Researcher: The target is an SCP2 domain-containing protein from Chloroflexota, possibly just one domain of it.

Target sequence: MKFEYYSREWCEEAQKRLNGDPDHLVAARNLIGTFCFRLYDCPDGTDRIAYWKFDKGKCLNVSWEARPAPWKEIRELPFDKEATIGRTSAPFDMFLALNKGEIGILELLRDPKYKIEGSKVEAMKQMKGLNSWNRVCMGIPIEE

Starting minibinder: NEEGKTAEELMEDLFDYVEENLDDDDDEEEYEKVKKLMKKVAKAILKEAKKKGKKPSFEEELVLFIYYDYF

Modeller: Every structure here, and every gain, loss or tie in binding, is a computed estimate rather than a measurement.

Researcher: Is the binder swap Leu22→Ala beneficial, detrimental or neutral?

Modeller: Strongly detrimental, by prediction. Leu22 sits in a binder loop against the target's Val121 and Met124. With alanine, no reliable bound arrangement emerges, which suggests this greasy patch needs a larger hydrophobic side chain. The parent sequence stays.

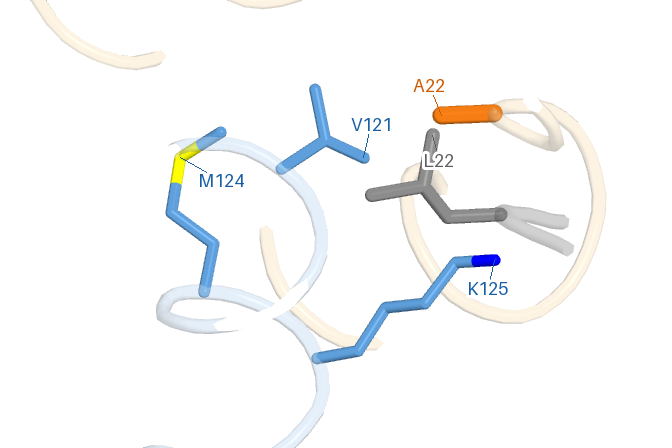
Leu22→Ala beside the target's Val121, Met124 and Lys125, with the old side chain gray, the new one orange and target residues blue. Only one of the repeated predictions is pictured each time, with dashes for its possible hydrogen bonds; the text goes by what most predictions agree on, which may be fewer bonds.

Researcher: Does the Asp69→Lys variant bind less well than the parent sequence?

Modeller: No, it is predicted to bind far better, and becomes the parent sequence. In helix 3, Asp69's salt bridge to the target's Arg110 goes, and lysine only grazes the target's Leu109 and Ile116, which hardly explains the gain. The helix may settle more favorably, since the binder's Phe65 now also reaches the target's Ile105 and Tyr114.

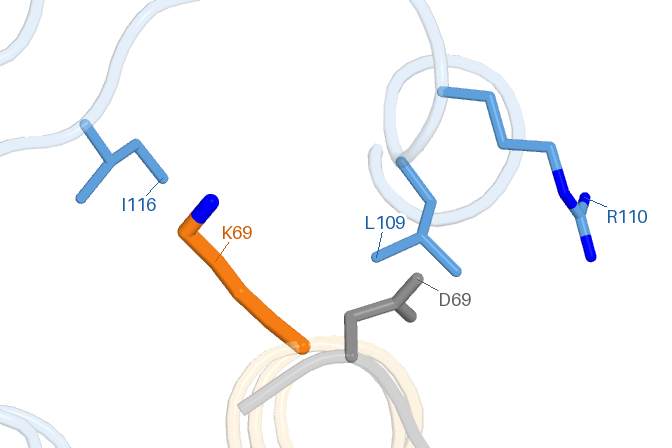
Asp69→Lys with the target's Leu109, Arg110 and Ile116.

Researcher: Is binding enhanced by Glu12→Asp/Asp24→Ile/Met38→Leu?

Modeller: No, predicted binding is diminished, so these are dropped. The shorter Asp12 loses helix 1's salt bridge to the target's Lys128. Ile24 trades a salt bridge with the target's Lys125 for packing on Val121, Met124 and Lys125, while the binder's Leu22 loses hold of the first two. Leu38 keeps methionine's partners. No single swap can be blamed.

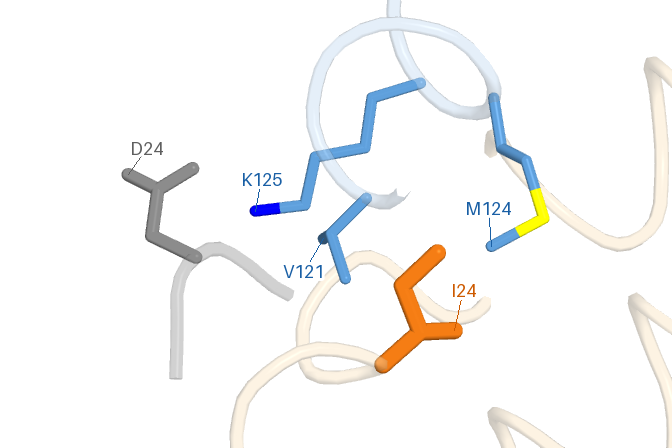
Asp24→Ile with the target's Val121, Met124 and Lys125, the old binder overlaid on the new pose.

Researcher: What happens to binding with Glu61→Lys?

Modeller: It is expected to fall sharply, so glutamate stays. From helix 3, Glu61 hydrogen-bonds to the backbone of the target's Ile105 and lies against Gly104 and Leu106. Lysine bonds to the target's Ile103 backbone instead. Its side chain can only donate hydrogen bonds, and this site may need an acceptor.

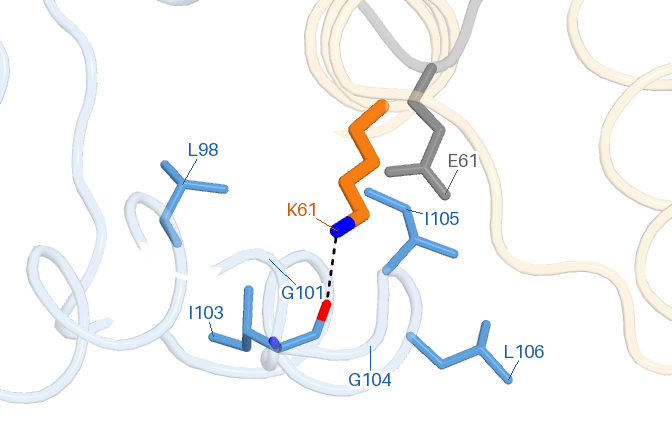
Glu61→Lys with the target's Ile103, Gly104, Ile105 and Leu106.

Researcher: How does Glu59→Gln/Phe65→Ala affect the bound state?

Modeller: It is modelled as about equally stable, and the parent sequence stands. Phe65 covers the target's Ile105, Leu106, Leu109, Tyr114 and Ile116, a patch alanine only skims. Gln59, also in helix 3, keeps glutamate's hydrogen bond to the target's Asn131 and adds others involving the backbone, including one to the target's Met127. A gain could be masking a loss.

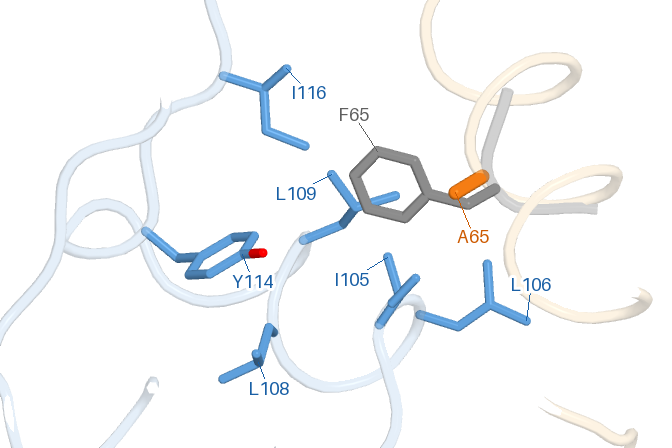
Phe65→Ala with the target's Ile105, Leu106, Leu109, Tyr114 and Ile116.

Researcher: Give a verdict on Phe15→Tyr/Leu22→Arg/Phe58→Leu: tighter, looser or the same?

Modeller: Much looser in the prediction, so none is kept. Tyr15 still rests on the target's Met127 and Lys128. Arg22 leaves the target's Val121, Met124 and Lys125 for its Asn30 backbone, and Leu58 leaves the target's Ile105, Asn131 and Asn134 for Met138. Given the alanine result, losing Leu22 is a plausible cause, though not isolated here.

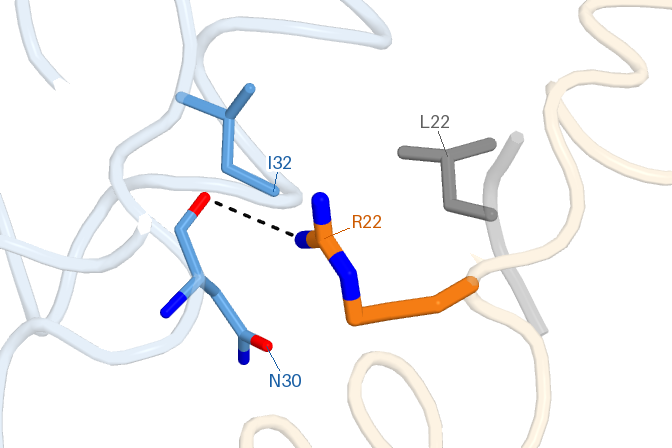
Leu22→Arg with the target's Asn30 and Ile32, the old binder overlaid on the new pose.

Researcher: Which label fits Asp26→Glu: beneficial, detrimental or neutral?

Modeller: Neutral, as computed, and it isn't carried forward. This loop aspartate has no stable contact with the target, and glutamate merely brushes the target's Val121. The same charge at the interface's edge probably changes little.

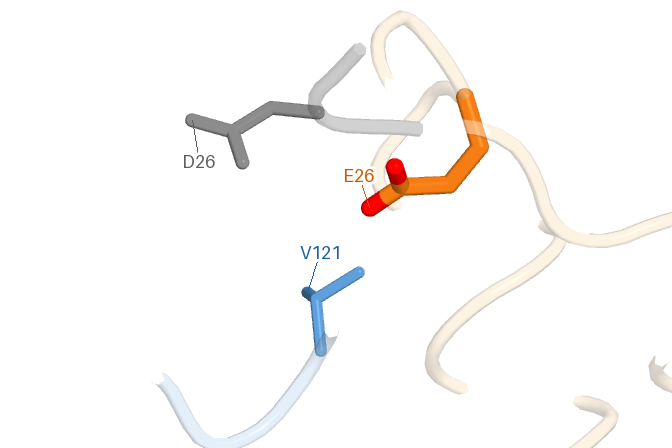
Asp26→Glu near the target's Val121, the old binder overlaid on the new pose.

Researcher: Does Leu14→Phe/Glu19→Ala/Glu59→Trp bind less well than the parent sequence?

Modeller: Yes, it is predicted to bind less well and is set aside. Phe14 adds the target's Met124 to its Met127 contact, and Trp59 spreads over the target's Met127, Lys128 and Asn131. But tryptophan gives up the hydrogen bond to Asn131, and Ala19 forfeits helix 1's salt bridge to the target's Arg29. Extra packing apparently fails to repay the lost polar contacts.

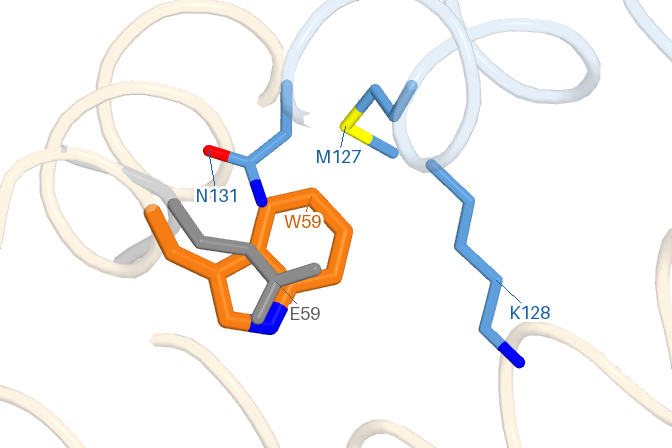
Glu59→Trp with the target's Met127, Lys128 and Asn131.

Researcher: Does Glu12→Asp/Glu61→Leu enhance binding?

Modeller: No, modelled binding is greatly diminished, and the parent sequence holds. Asp12 again misses the target's Lys128, although the binder's Glu19 pairs with it instead. Leu61 touches the target's Ile105, but its hydrocarbon side chain cannot hydrogen-bond to the backbone there. Either swap could contribute.

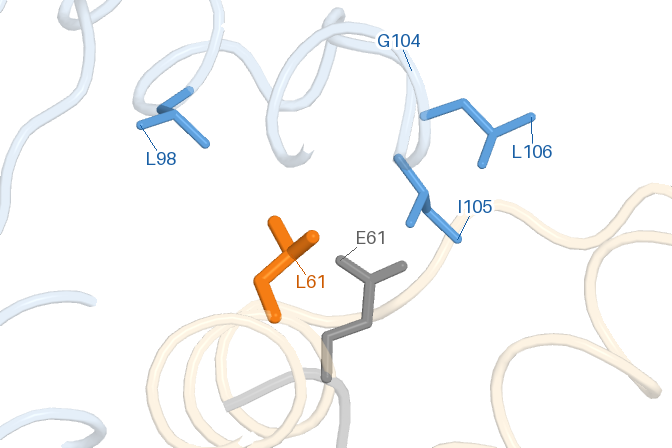
Glu61→Leu with the target's Gly104, Ile105 and Leu106.

Researcher: What happens to binding in the Glu12→Met/Glu61→Met variant?

Modeller: It is expected to drop steeply, so neither is kept. Met12 finds no lasting partner, while the binder's Asp16 and Glu19 take over the target's Lys128. Met61 lies against the target's Ile105 and Leu108 without the backbone bond. With Lys128 still paired, position 61 seems the likelier cause.

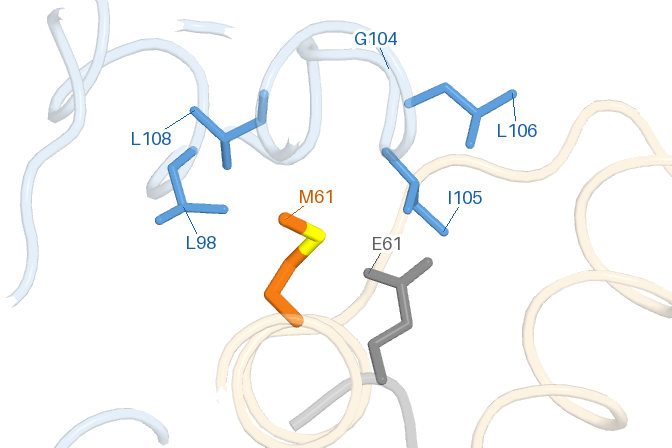
Glu61→Met with the target's Ile105, Leu106 and Leu108.

Researcher: How would you characterise the impact of Glu61→Val on the bound state?

Modeller: It is heavily destabilised in the model, and glutamate remains. Short, branched valine loses the backbone bond and scarcely reaches the target's Leu98 and Leu108. The binder's Leu64 and Phe65 also lose contact with the target's Leu106 and Ile105, respectively. This lone swap suggests position 61 helps seat helix 3.

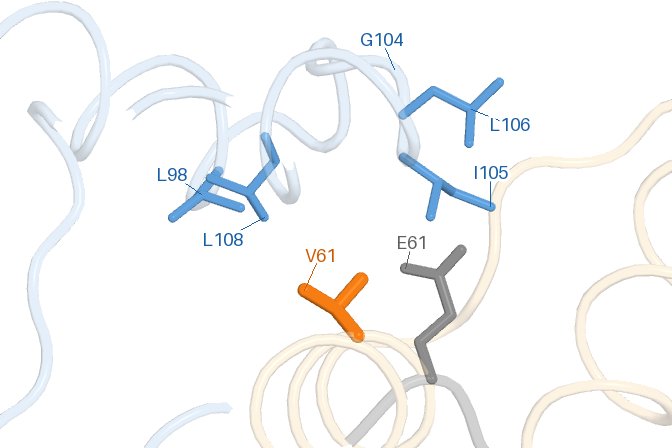
Glu61→Val with the target's Leu98, Ile105, Leu106 and Leu108.

Researcher: Is Asp24→Glu/Phe71→Leu tighter, looser or the same?

Modeller: About the same, by prediction, leaving the parent sequence unchanged. Glu24 exchanges the salt bridge to the target's Lys125 for a hydrogen bond to Ser119 and packing on Val121, and stays near the target's like-charged Glu122. At the binder's end, Leu71 touches the target's Met124 as phenylalanine does, so a ring seems unnecessary there.

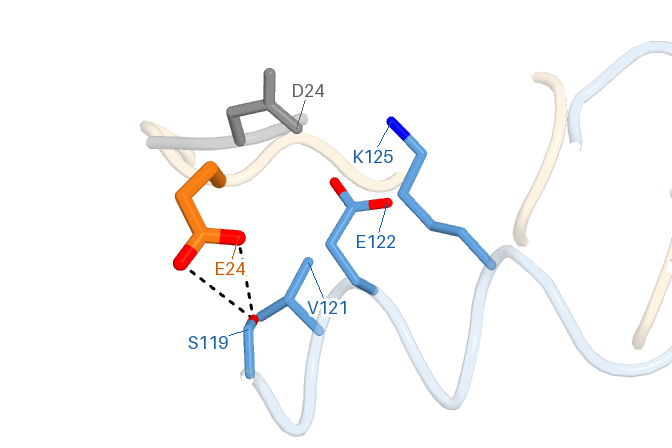
Asp24→Glu with the target's Ser119, Val121, Glu122 and Lys125.

Researcher: Would you call Asp23→Phe/Leu62→Tyr beneficial, detrimental or neutral?

Modeller: Neutral in the prediction, so it isn't adopted. Loop position 23 only grazes the target's Val121 and Lys125 either way. In helix 3, Tyr62 extends leucine's contact with the target's Met127 to Ile105, Leu130 and Asn131, but the binder's Glu59 loses its hydrogen bond to Asn131. Those changes may cancel.

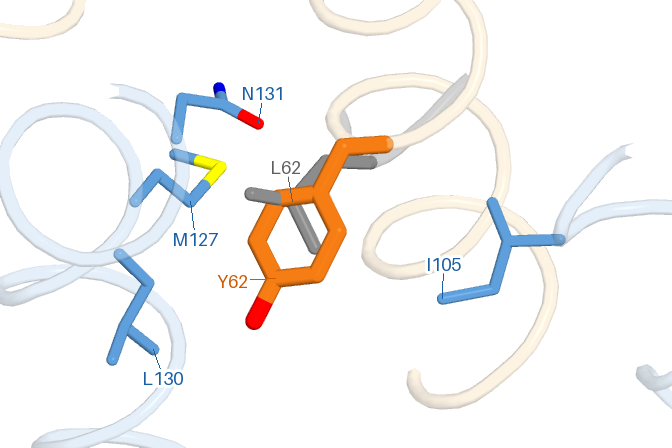
Leu62→Tyr with the target's Ile105, Met127, Leu130 and Asn131.

Researcher: Does Leu14→Ala/Phe15→Tyr/Phe58→Tyr bind less well?

Modeller: No, it is computed to bind about as well, and the parent sequence stays. Ala14 loses the target's Met127, while Tyr15 keeps its packing and gains a hydrogen bond to the target's Asn131. Tyr58 holds on to the target's Asn134 but swaps Ile105 and Asn131 for Met138. Both aromatic positions appear to tolerate a hydroxyl in this combination.

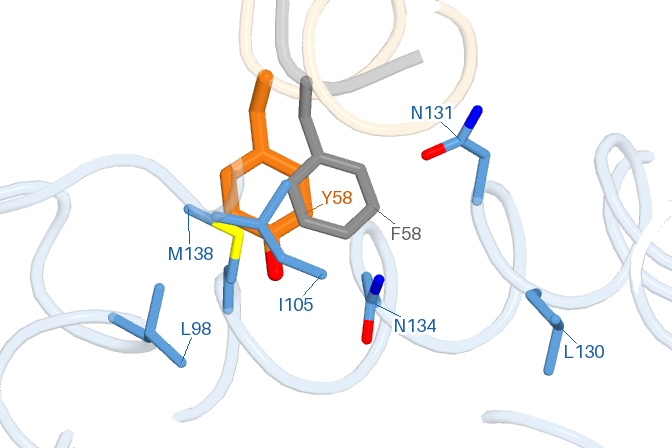
Phe58→Tyr with the target's Ile105, Asn131, Asn134 and Met138.

Researcher: Is binding enhanced by Tyr31→Met/Glu61→Gln?

Modeller: Yes, predicted binding is enhanced, and this becomes the parent sequence. Met31, in helix 2, keeps tyrosine's packing on the target's Lys120 and Met124 without the hydrogen bond to Lys120. Gln61 preserves the bond to the target's Ile105 backbone and the contact with Leu106. Its amide offers glutamate's reach and an acceptor without the charge, which may suit these hydrophobic surroundings, but the credit can't be divided between the swaps.

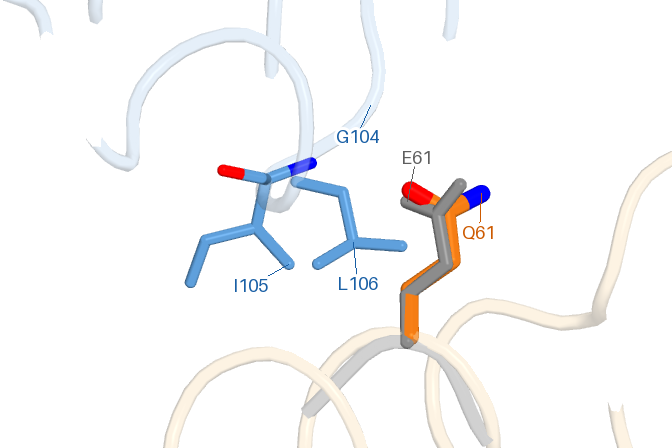
Glu61→Gln with the target's Gly104, Ile105 and Leu106.

Researcher: What happens to binding with Val18→Ile/Met38→Phe/Ala42→Ile?

Modeller: It is expected to go up, and all three are kept. Ile18, in helix 1, adds the target's Met124 to valine's contact with Lys125. In helix 2, Phe38 meets the target's Met124 and Met127 as methionine does, while position 42 has no steady target contact before or after. Larger hydrophobic side chains may fill the interface or the binder's core better, though none is isolated.

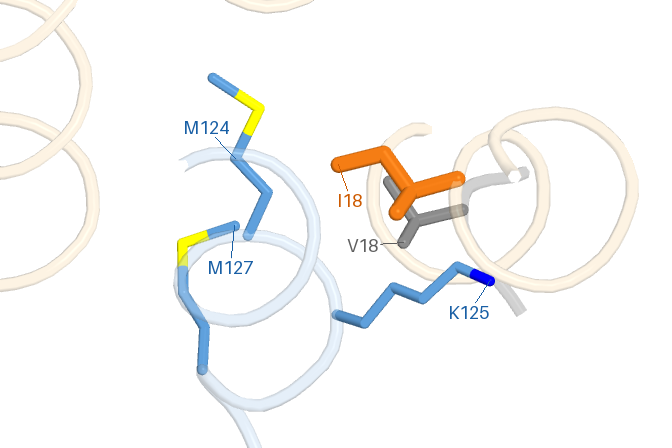
Val18→Ile with the target's Met124, Lys125 and Met127.

Researcher: Which design is best overall, and what does this target want?

Modeller: The best carries Val18→Ile/Tyr31→Met/Met38→Phe/Ala42→Ile/Glu61→Gln/Asp69→Lys. It is predicted to bind far better than the start, with a confidently modelled interface.

Final sequence: NEEGKTAEELMEDLFDYIEENLDDDDDEEEMEKVKKLFKKVIKAILKEAKKKGKKPSFEEQLVLFIYYKYF

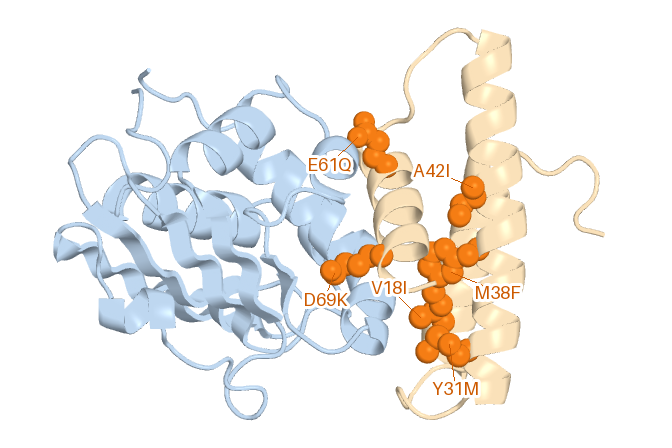
The final complex, with the target pale blue, the binder pale orange and side chains that differ from the start as orange spheres.

The predictions favor hydrophobic cover over the target's Val121, Met124 and Met127, supplied by the binder's Phe15, Ile18, Leu22, Met31, Phe38, Leu62 and Ile66. Among these, the clearest case is for keeping leucine at 22 and avoiding alanine or arginine.

Along helix 3, they favor glutamine or glutamate at 61, able to hydrogen-bond to the target's Ile105 backbone, and disfavor lysine or hydrophobic replacements. Lysine is strongly preferred to aspartate at 69. The binder's Phe58 and Phe65 pack around the target's Ile105, although each can be replaced in some combination without a net predicted cost.

At the rim, the binder's Glu12 and Glu19 pair with the target's Lys128 and Arg29. Variants replacing either fare worse, always alongside other swaps, so the predictions tentatively favor keeping both. Simply adding bulk at 59 or 62 brings no predicted gain in the combinations tried.